Mutating a nanobody against the nucleotide flippase Atl1

The target is the alkylated DNA nucleotide flippase Atl1 from Frigoribacterium sp. CG_9.8.

Target sequence: MLAVVEAIPPGRVVTYGDVAAAVGSHAARAVGQTLAHYGSELPWWRVIRASGHPAVDHESQALEQFRAESTPLIRSASGVFRVDLPAARWFP

Starting nanobody, numbered sequentially along the chain: QVQLQESGGGLVQPGGSLRLSCAASGSISSAYETGWYRQPPGKQREWVATINRRGTLYYADSVKGRFAISRDNAKNTVYLQMNDLKPEDTAVYYCNALIRGRNSWGQGTQVTVSS

Computed backbone of the complex, before any changes:
């Protein structure tokens, strides 16, 4: 799991499900728990929910990283952002 | 928190070369990623190149084959060799280190490619 997350390039993302599939697991929640444990050592913002949203309670931190990396984003009319998943999705 | 200082920028003719250096005030061996970004005149900062803690190299498409990133952990220094420079490479170049989810940035060094 750690090697898959470390390989995600700047400006690209995967979903929790993508990570789970890459390591032969069906449990996207187990991916989230592992990222919470190792998150300070990994580019955790590059792993997002299928909706395009980053980890809950970390949206502003993720946004800072997405802007630094020029990650494609979608803004709603209300100004709320999410990752443009078709444009940013990376396949391991 | 690591302090970063870029050097090696300057004025160069198209087709020329420059080597940028980024000296860190402390160990960068713990950095998840180190790399280079640039801000062209009137444009947003954009990613250029990254070397991760495992030594894997990543490049933006616009610089592949022309730029080479390297790292010397003993000297706490990251380099960007820039070859075959073009006017569109004109920018302020920033060194970046990503340590425990936090970005450290240098002050920037100007690279100008003009005849």
């Amino acid at each position: 799991m750690l090697a898959v997350v470390e390989a995600i390039p700047p400006g690209r993302v995967v979903t929790y499900g993508d990570v789970a599939a890459a390591v032969g697991s069906h449990a996207a929640r187990a991916v989230g728990q592992t990222l919470a444990h190792y998150g300070s050592e990994l580019p955790w913002w590059r792993v997002i929910r299928a909706s395009g949203h980053p980890a809950v309670d970390h949206e502003s931190q993720a946004l800072e990283q997405f802007r630094a990396e020029s990650t494609p984003l979608i803004r709603s009319a209300s100004g709320v952002f999410r990752v443009d998943l078709p444009a940013a999705r990376w396949f391991p | 928190q690591v302090q970063l200082q870029e050097s090696g920028g300057g004025l160069v003719q198209p087709g020329g070369s420059l080597r940028l250096s980024c000296a860190a005030s402390g160990s960068i061996s713990s950095a998840y990623e180190t790399g280079w970004y640039r801000q062209p005149p009137g444009k947003q900062r954009e990613w250029v190149a990254t070397i991760n803690r495992r030594g894997t190299l990543y490049y933006a498409d616009s610089v592949k084959g022309r730029f080479a990133i390297s790292r010397d952990n003993a000297k706490n220094t990251v380099y960007l060799q820039m070859n075959d420079l073009k006017p569109e490479d004109t920018a302020v170049y920033y060194c970046n280190a990503l340590i425990r989810g936090r970005n450290s940035w240098g002050q920037g060094t100007q690279v100008t490619v003009s005849s």

Every structure and every effect on binding described here comes from computation rather than measurement.

1. Q: What does L98V, in the nanobody's CDR3 loop, do? A: Predicted binding is about the same, so the starting design remains the reference, the best design so far. L98 rests against the target's W45, while the shorter valine only grazes W45 and Q65. New contacts elsewhere, including a salt bridge from the binder's R102 to the target's E64, may offset the looser packing.

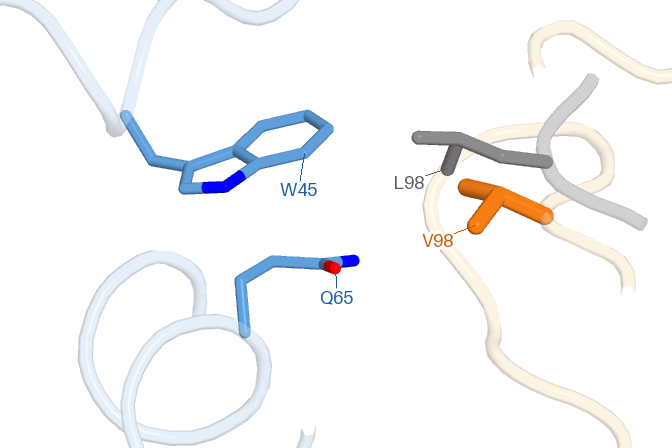
L98V near target W45 and Q65, with the old side chain in gray, the new one in orange and target residues in blue. Only one of the repeated predictions is pictured each time, with dashes for its possible hydrogen bonds; the description keeps to bonds found in a majority of the models.

2. Q: How does R54E+G101D, which puts acidic residues in CDR2 and CDR3, fare? A: It comes out far behind in the prediction and is dropped. In the reference, R54 forms a salt bridge with the target's E6, and the backbone of G101 hydrogen-bonds to the target's Q65. The variant cannot be placed reliably, so its contacts are unknown. Repulsion between the new E54 and E6 is plausible, but the effects of the two mutations cannot be separated.

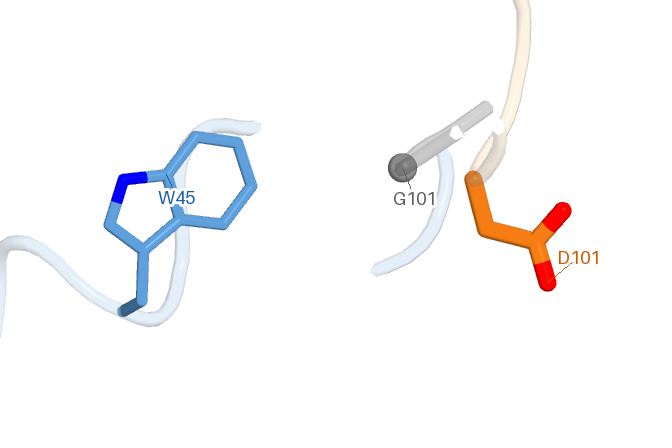
G101D near target W45, with the variant laid onto the earlier design's pose.

3. Q: What about N52R in CDR2? A: This is a predicted loss, and the reference stands. N52 makes only glancing contact with the target's E6. Arginine could in principle pair with that glutamate, but the modelled complex is too uncertain to show where it goes. There may simply be too little room for so long a side chain.

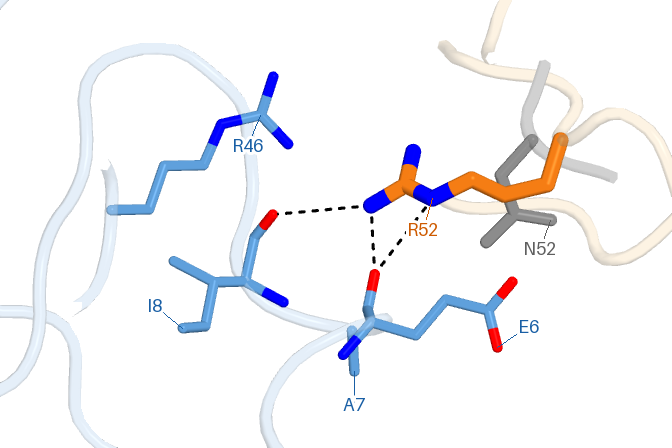
N52R with target residues E6, A7, I8 and R46.

4. Q: What happens with Y32H in CDR1? A: The prediction is about level, and tyrosine stays. Y32 lies against the target's E41, whereas histidine lies against the nearby P43. One ring contact appears to substitute for another of similar value.

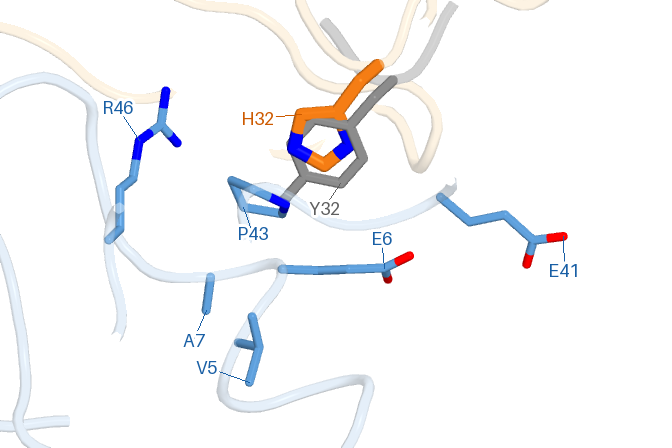
Y32H with target residues V5, E6, A7, E41, P43 and R46.

5. Q: What is the effect of G101W in CDR3? A: It brings a predicted gain and becomes the reference. Tryptophan keeps the backbone hydrogen bond to the target's Q65 and adds packing against S40 and W45, which glycine has no side chain to offer. The binder's framework residues Y37 and W105 also settle against the target's E69 and A68, respectively. Covering more target surface probably accounts for the gain.

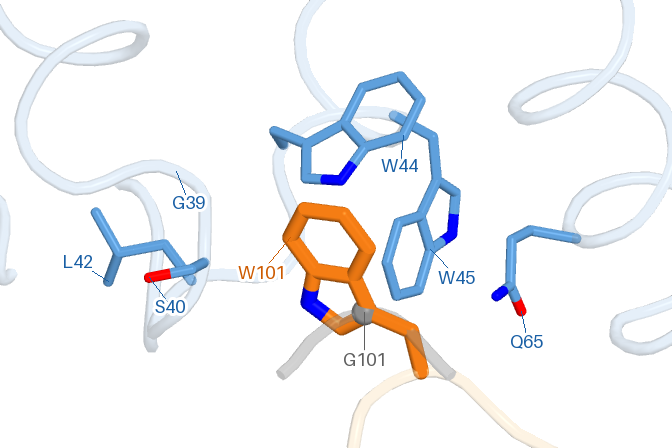
G101W among target residues G39, S40, L42, W44, W45 and Q65.

6. Q: Where does Y58L, in CDR2, land? A: It comes out ahead in the prediction and is carried forward. Y58 sits against the target's P9, while leucine merely brushes the stretch from E6 to P10, so the local contacts do not explain the result. The neighbors may be settling differently: the binder's W47 gains packing with P9 and its R54 with E6, although its T50 loses packing with P10 and its R53 loses a salt bridge to E6.

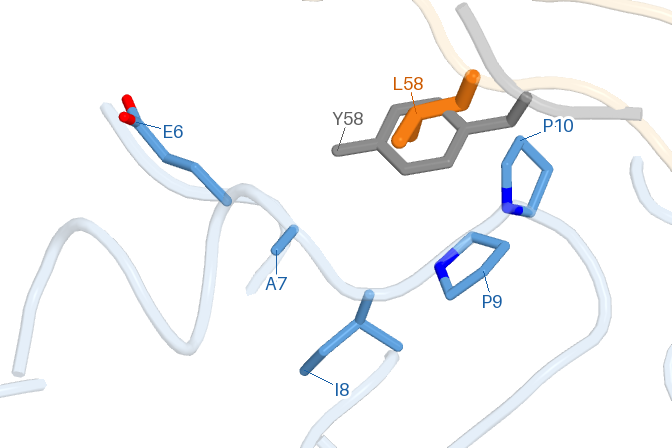
Y58L beside the target stretch from E6 to P10.

7. Q: What comes of Y32S+T50L, spanning CDR1 and CDR2? A: The pair is expected to help, and both mutations join the reference. Y32, which by now hydrogen-bonds to the backbone of the target's S40, gives way to a serine with no consistent contact. T50 hardly reaches the target's P10, but leucine packs against it. Hydrophobic contact with the proline ring is an appealing explanation, though this variant isolates neither mutation.

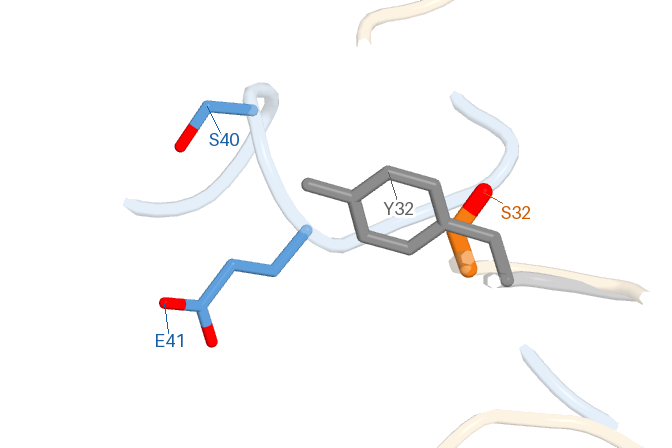
Y32S near target S40 and E41.

8. Q: How does R54K, one positive side chain for another, compare? A: It is expected to hurt, so arginine stays. Lysine keeps the salt bridge to the target's E6 and packs against that residue, and the binder's R53 gains a salt bridge to the target's E41. These contacts give no clear reason for a loss. Arginine's broad, flat guanidinium group may pair with the E6 carboxylate better than lysine's amine does.

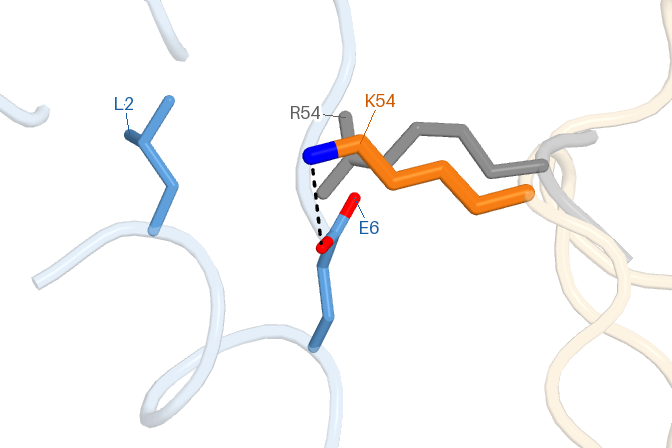
R54K with target L2 and E6.

9. Q: What does W101S do to the design? A: It roughly ties in the prediction, and the reference keeps tryptophan. In that reference, W101 leans on the target's S40 and W44. Serine trades this packing for a hydrogen bond to W44, while the backbone bond to the target's Q65 persists. A small polar side chain can apparently serve here about as well as a large aromatic one.

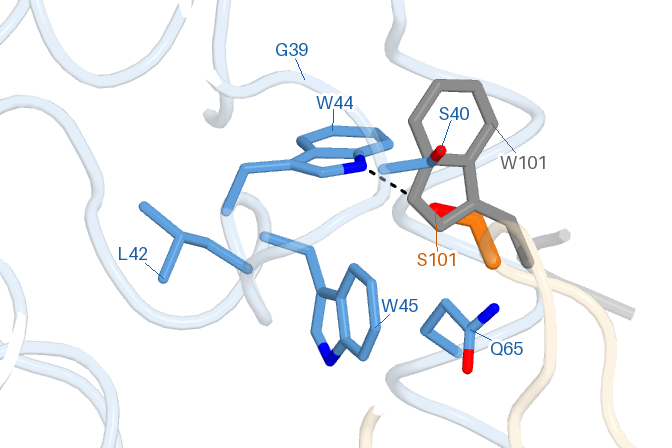
W101S among target residues G39, S40, L42, W44, W45 and Q65.

10. Q: And R53K+L58N, both in CDR2? A: The result is a large predicted loss, and neither mutation is kept. In the reference, R53 only skims the target's E41, while L58 rests on its A7. No dependable binding arrangement emerges for the variant. Polar asparagine may be a poor partner for the methyl group of A7, but the lysine could also contribute.

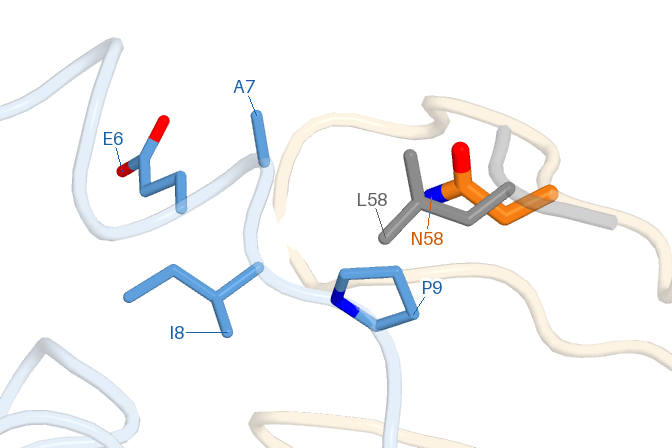
L58N beside target E6, A7, I8 and P9.

11. Q: How does L50I, a swap between isomers, turn out? A: It falls behind in the prediction, and leucine remains. Both side chains sit against the target's P10, so the contact alone does not distinguish them. Isoleucine branches closer to the backbone, which may give it a less comfortable fit against the ring.

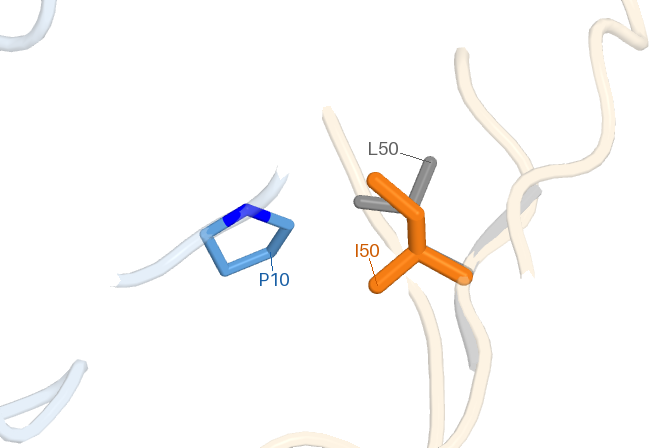
L50I next to target P10.

12. Q: What happens when the mutations are combined as L98V+W101S? A: Together they give a predicted gain and become the reference. Valine again eases off the target's W45, touching it and Q65 only lightly. Serine gives up tryptophan's contact with the target's S40, but hydrogen-bonds to W44, packs against W44 and Q61, and keeps the backbone bond to Q65. The binder's S32 now meets the target's E41, and its R102 forms a salt bridge with E64. Each mutation was about neutral alone, although L98V was tested on the starting design. The two smaller side chains may let CDR3 seat itself better.

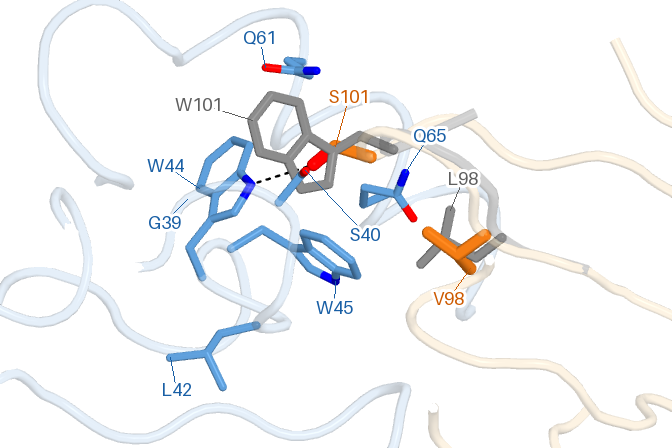
L98V+W101S with target residues including S40, W44, W45, Q61 and Q65.

13. Q: What follows from L50T+S101G, which restores two starting residues? A: This variant comes out behind in the prediction and is set aside. Threonine retains only a trace of leucine's contact with the target's P10. Glycine keeps the backbone bond to the target's Q65 but loses serine's interactions with W44 and Q61. Either change, or both, could explain the loss.

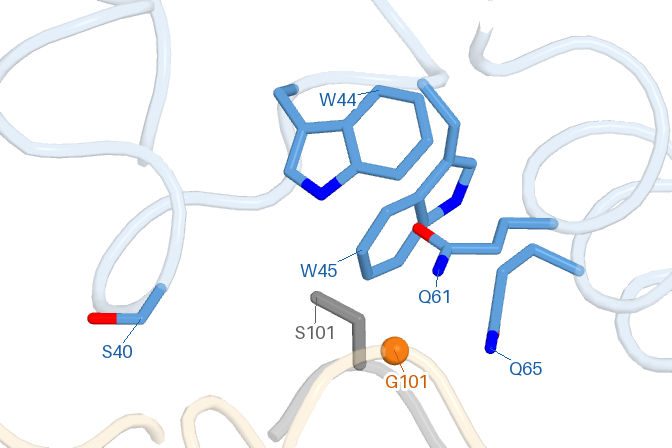
S101G with target S40, W44, W45, Q61 and Q65.

14. Q: How does L50I fare alongside the revised CDR3? A: Once more it is expected to hurt, leaving the reference unchanged. Isoleucine still contacts the target's P10, and the binder's R53 picks up packing against the target's E41. The same outcome in two backgrounds suggests that shape matters at position 50, beyond size and hydrophobicity.

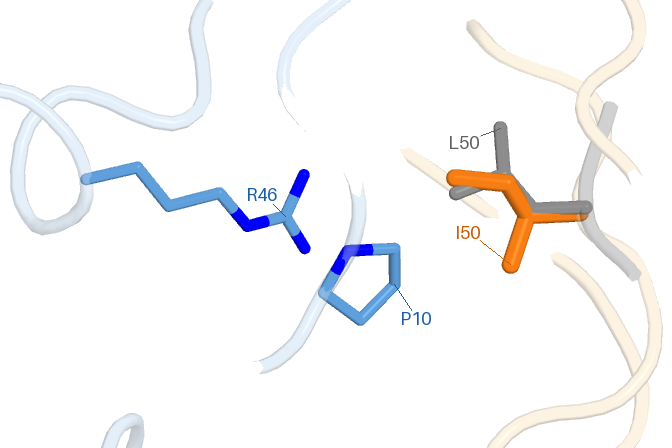
L50I with target P10 and R46.

15. Q: What is the result of S32G+R54Y? A: It is a predicted loss, so the reference holds. Glycine gives up serine's contact with the target's E41. Tyrosine still lies against the target's E6 and adds a hydrogen bond to E41, but it has no charge to sustain arginine's salt bridge. Losing that bridge is a likely cost, though S32G may share the responsibility.

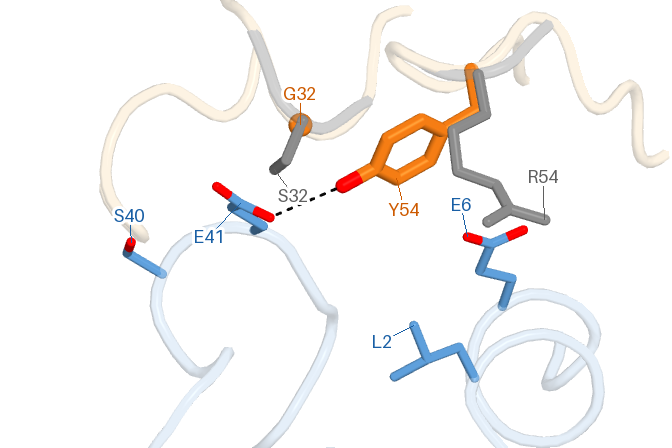
S32G+R54Y with target L2, E6, S40 and E41.

16. Q: What does L50Y, which introduces an aromatic ring, do? A: It lands far behind in the prediction and is not adopted. Tyrosine contacts the target's P10, as leucine does, and adds a hydrogen bond to the backbone of E6, so the contacts do not account for the drop. The larger, stiffer ring may crowd the site, or burying its hydroxyl may cost more than the bond returns.

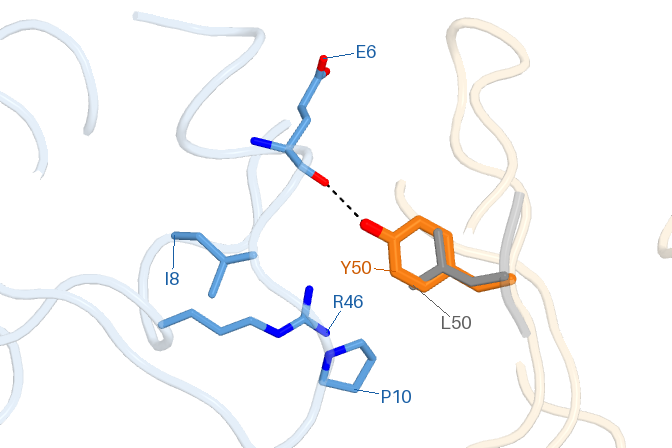
L50Y with target E6, I8, P10 and R46.

The best design overall is variant 12, which carries Y32S+T50L+Y58L+L98V+G101S relative to the start. It comes out far ahead of the starting nanobody in the prediction, and its interface is modelled with confidence.

Final sequence: QVQLQESGGGLVQPGGSLRLSCAASGSISSASETGWYRQPPGKQREWVALINRRGTLLYADSVKGRFAISRDNAKNTVYLQMNDLKPEDTAVYYCNAVIRSRNSWGQGTQVTVSS

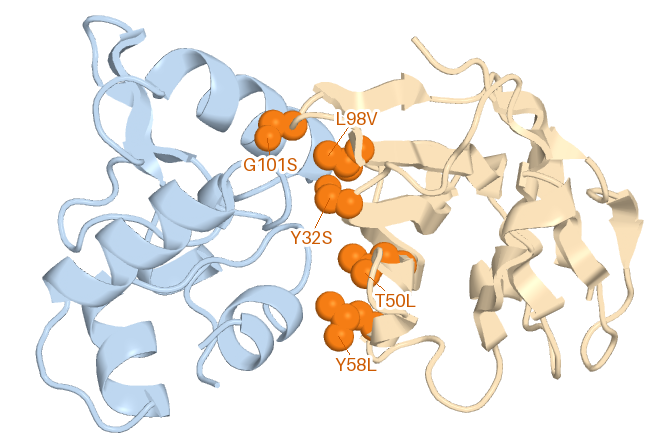
The whole final complex, with the target in pale blue, the binder in pale orange and side chains that differ from the start as orange spheres.

So what does Atl1 want from a binder? Around the target's A7, P9 and P10, the predictions favor nonpolar side chains of the appropriate shape. The binder's W47 covers both prolines, L50 meets P10 and L58 meets A7. Leucine is preferred over isoleucine and especially tyrosine at position 50, and over tyrosine at 58. Beside this patch, the target's E6 is best served by arginine at binder position 54.

Around the target's W44, Q61 and Q65, the predictions favor a side chain at binder position 101 that adds contact while preserving the backbone hydrogen bond to Q65. Tryptophan and serine both do so, and serine paired with V98 fares best. Position 32 seems more tolerant, with serine resting on the target's E41 in the final design.

Other modelled contacts come from binder positions that were never mutated, so their preferences are untested. E33 and R102 form salt bridges with the target's R46 and E64, respectively, and N103 hydrogen-bonds to its Q65. From the framework, R45 hydrogen-bonds to the target's A68 and S70, and W105 lies against A68.

The predictions argue against replacing the binder's R54, even with lysine, against arginine at 52, and against isoleucine or tyrosine at 50. They also strongly disfavor the pairs R54E+G101D and R53K+L58N, without revealing which member of each matters more.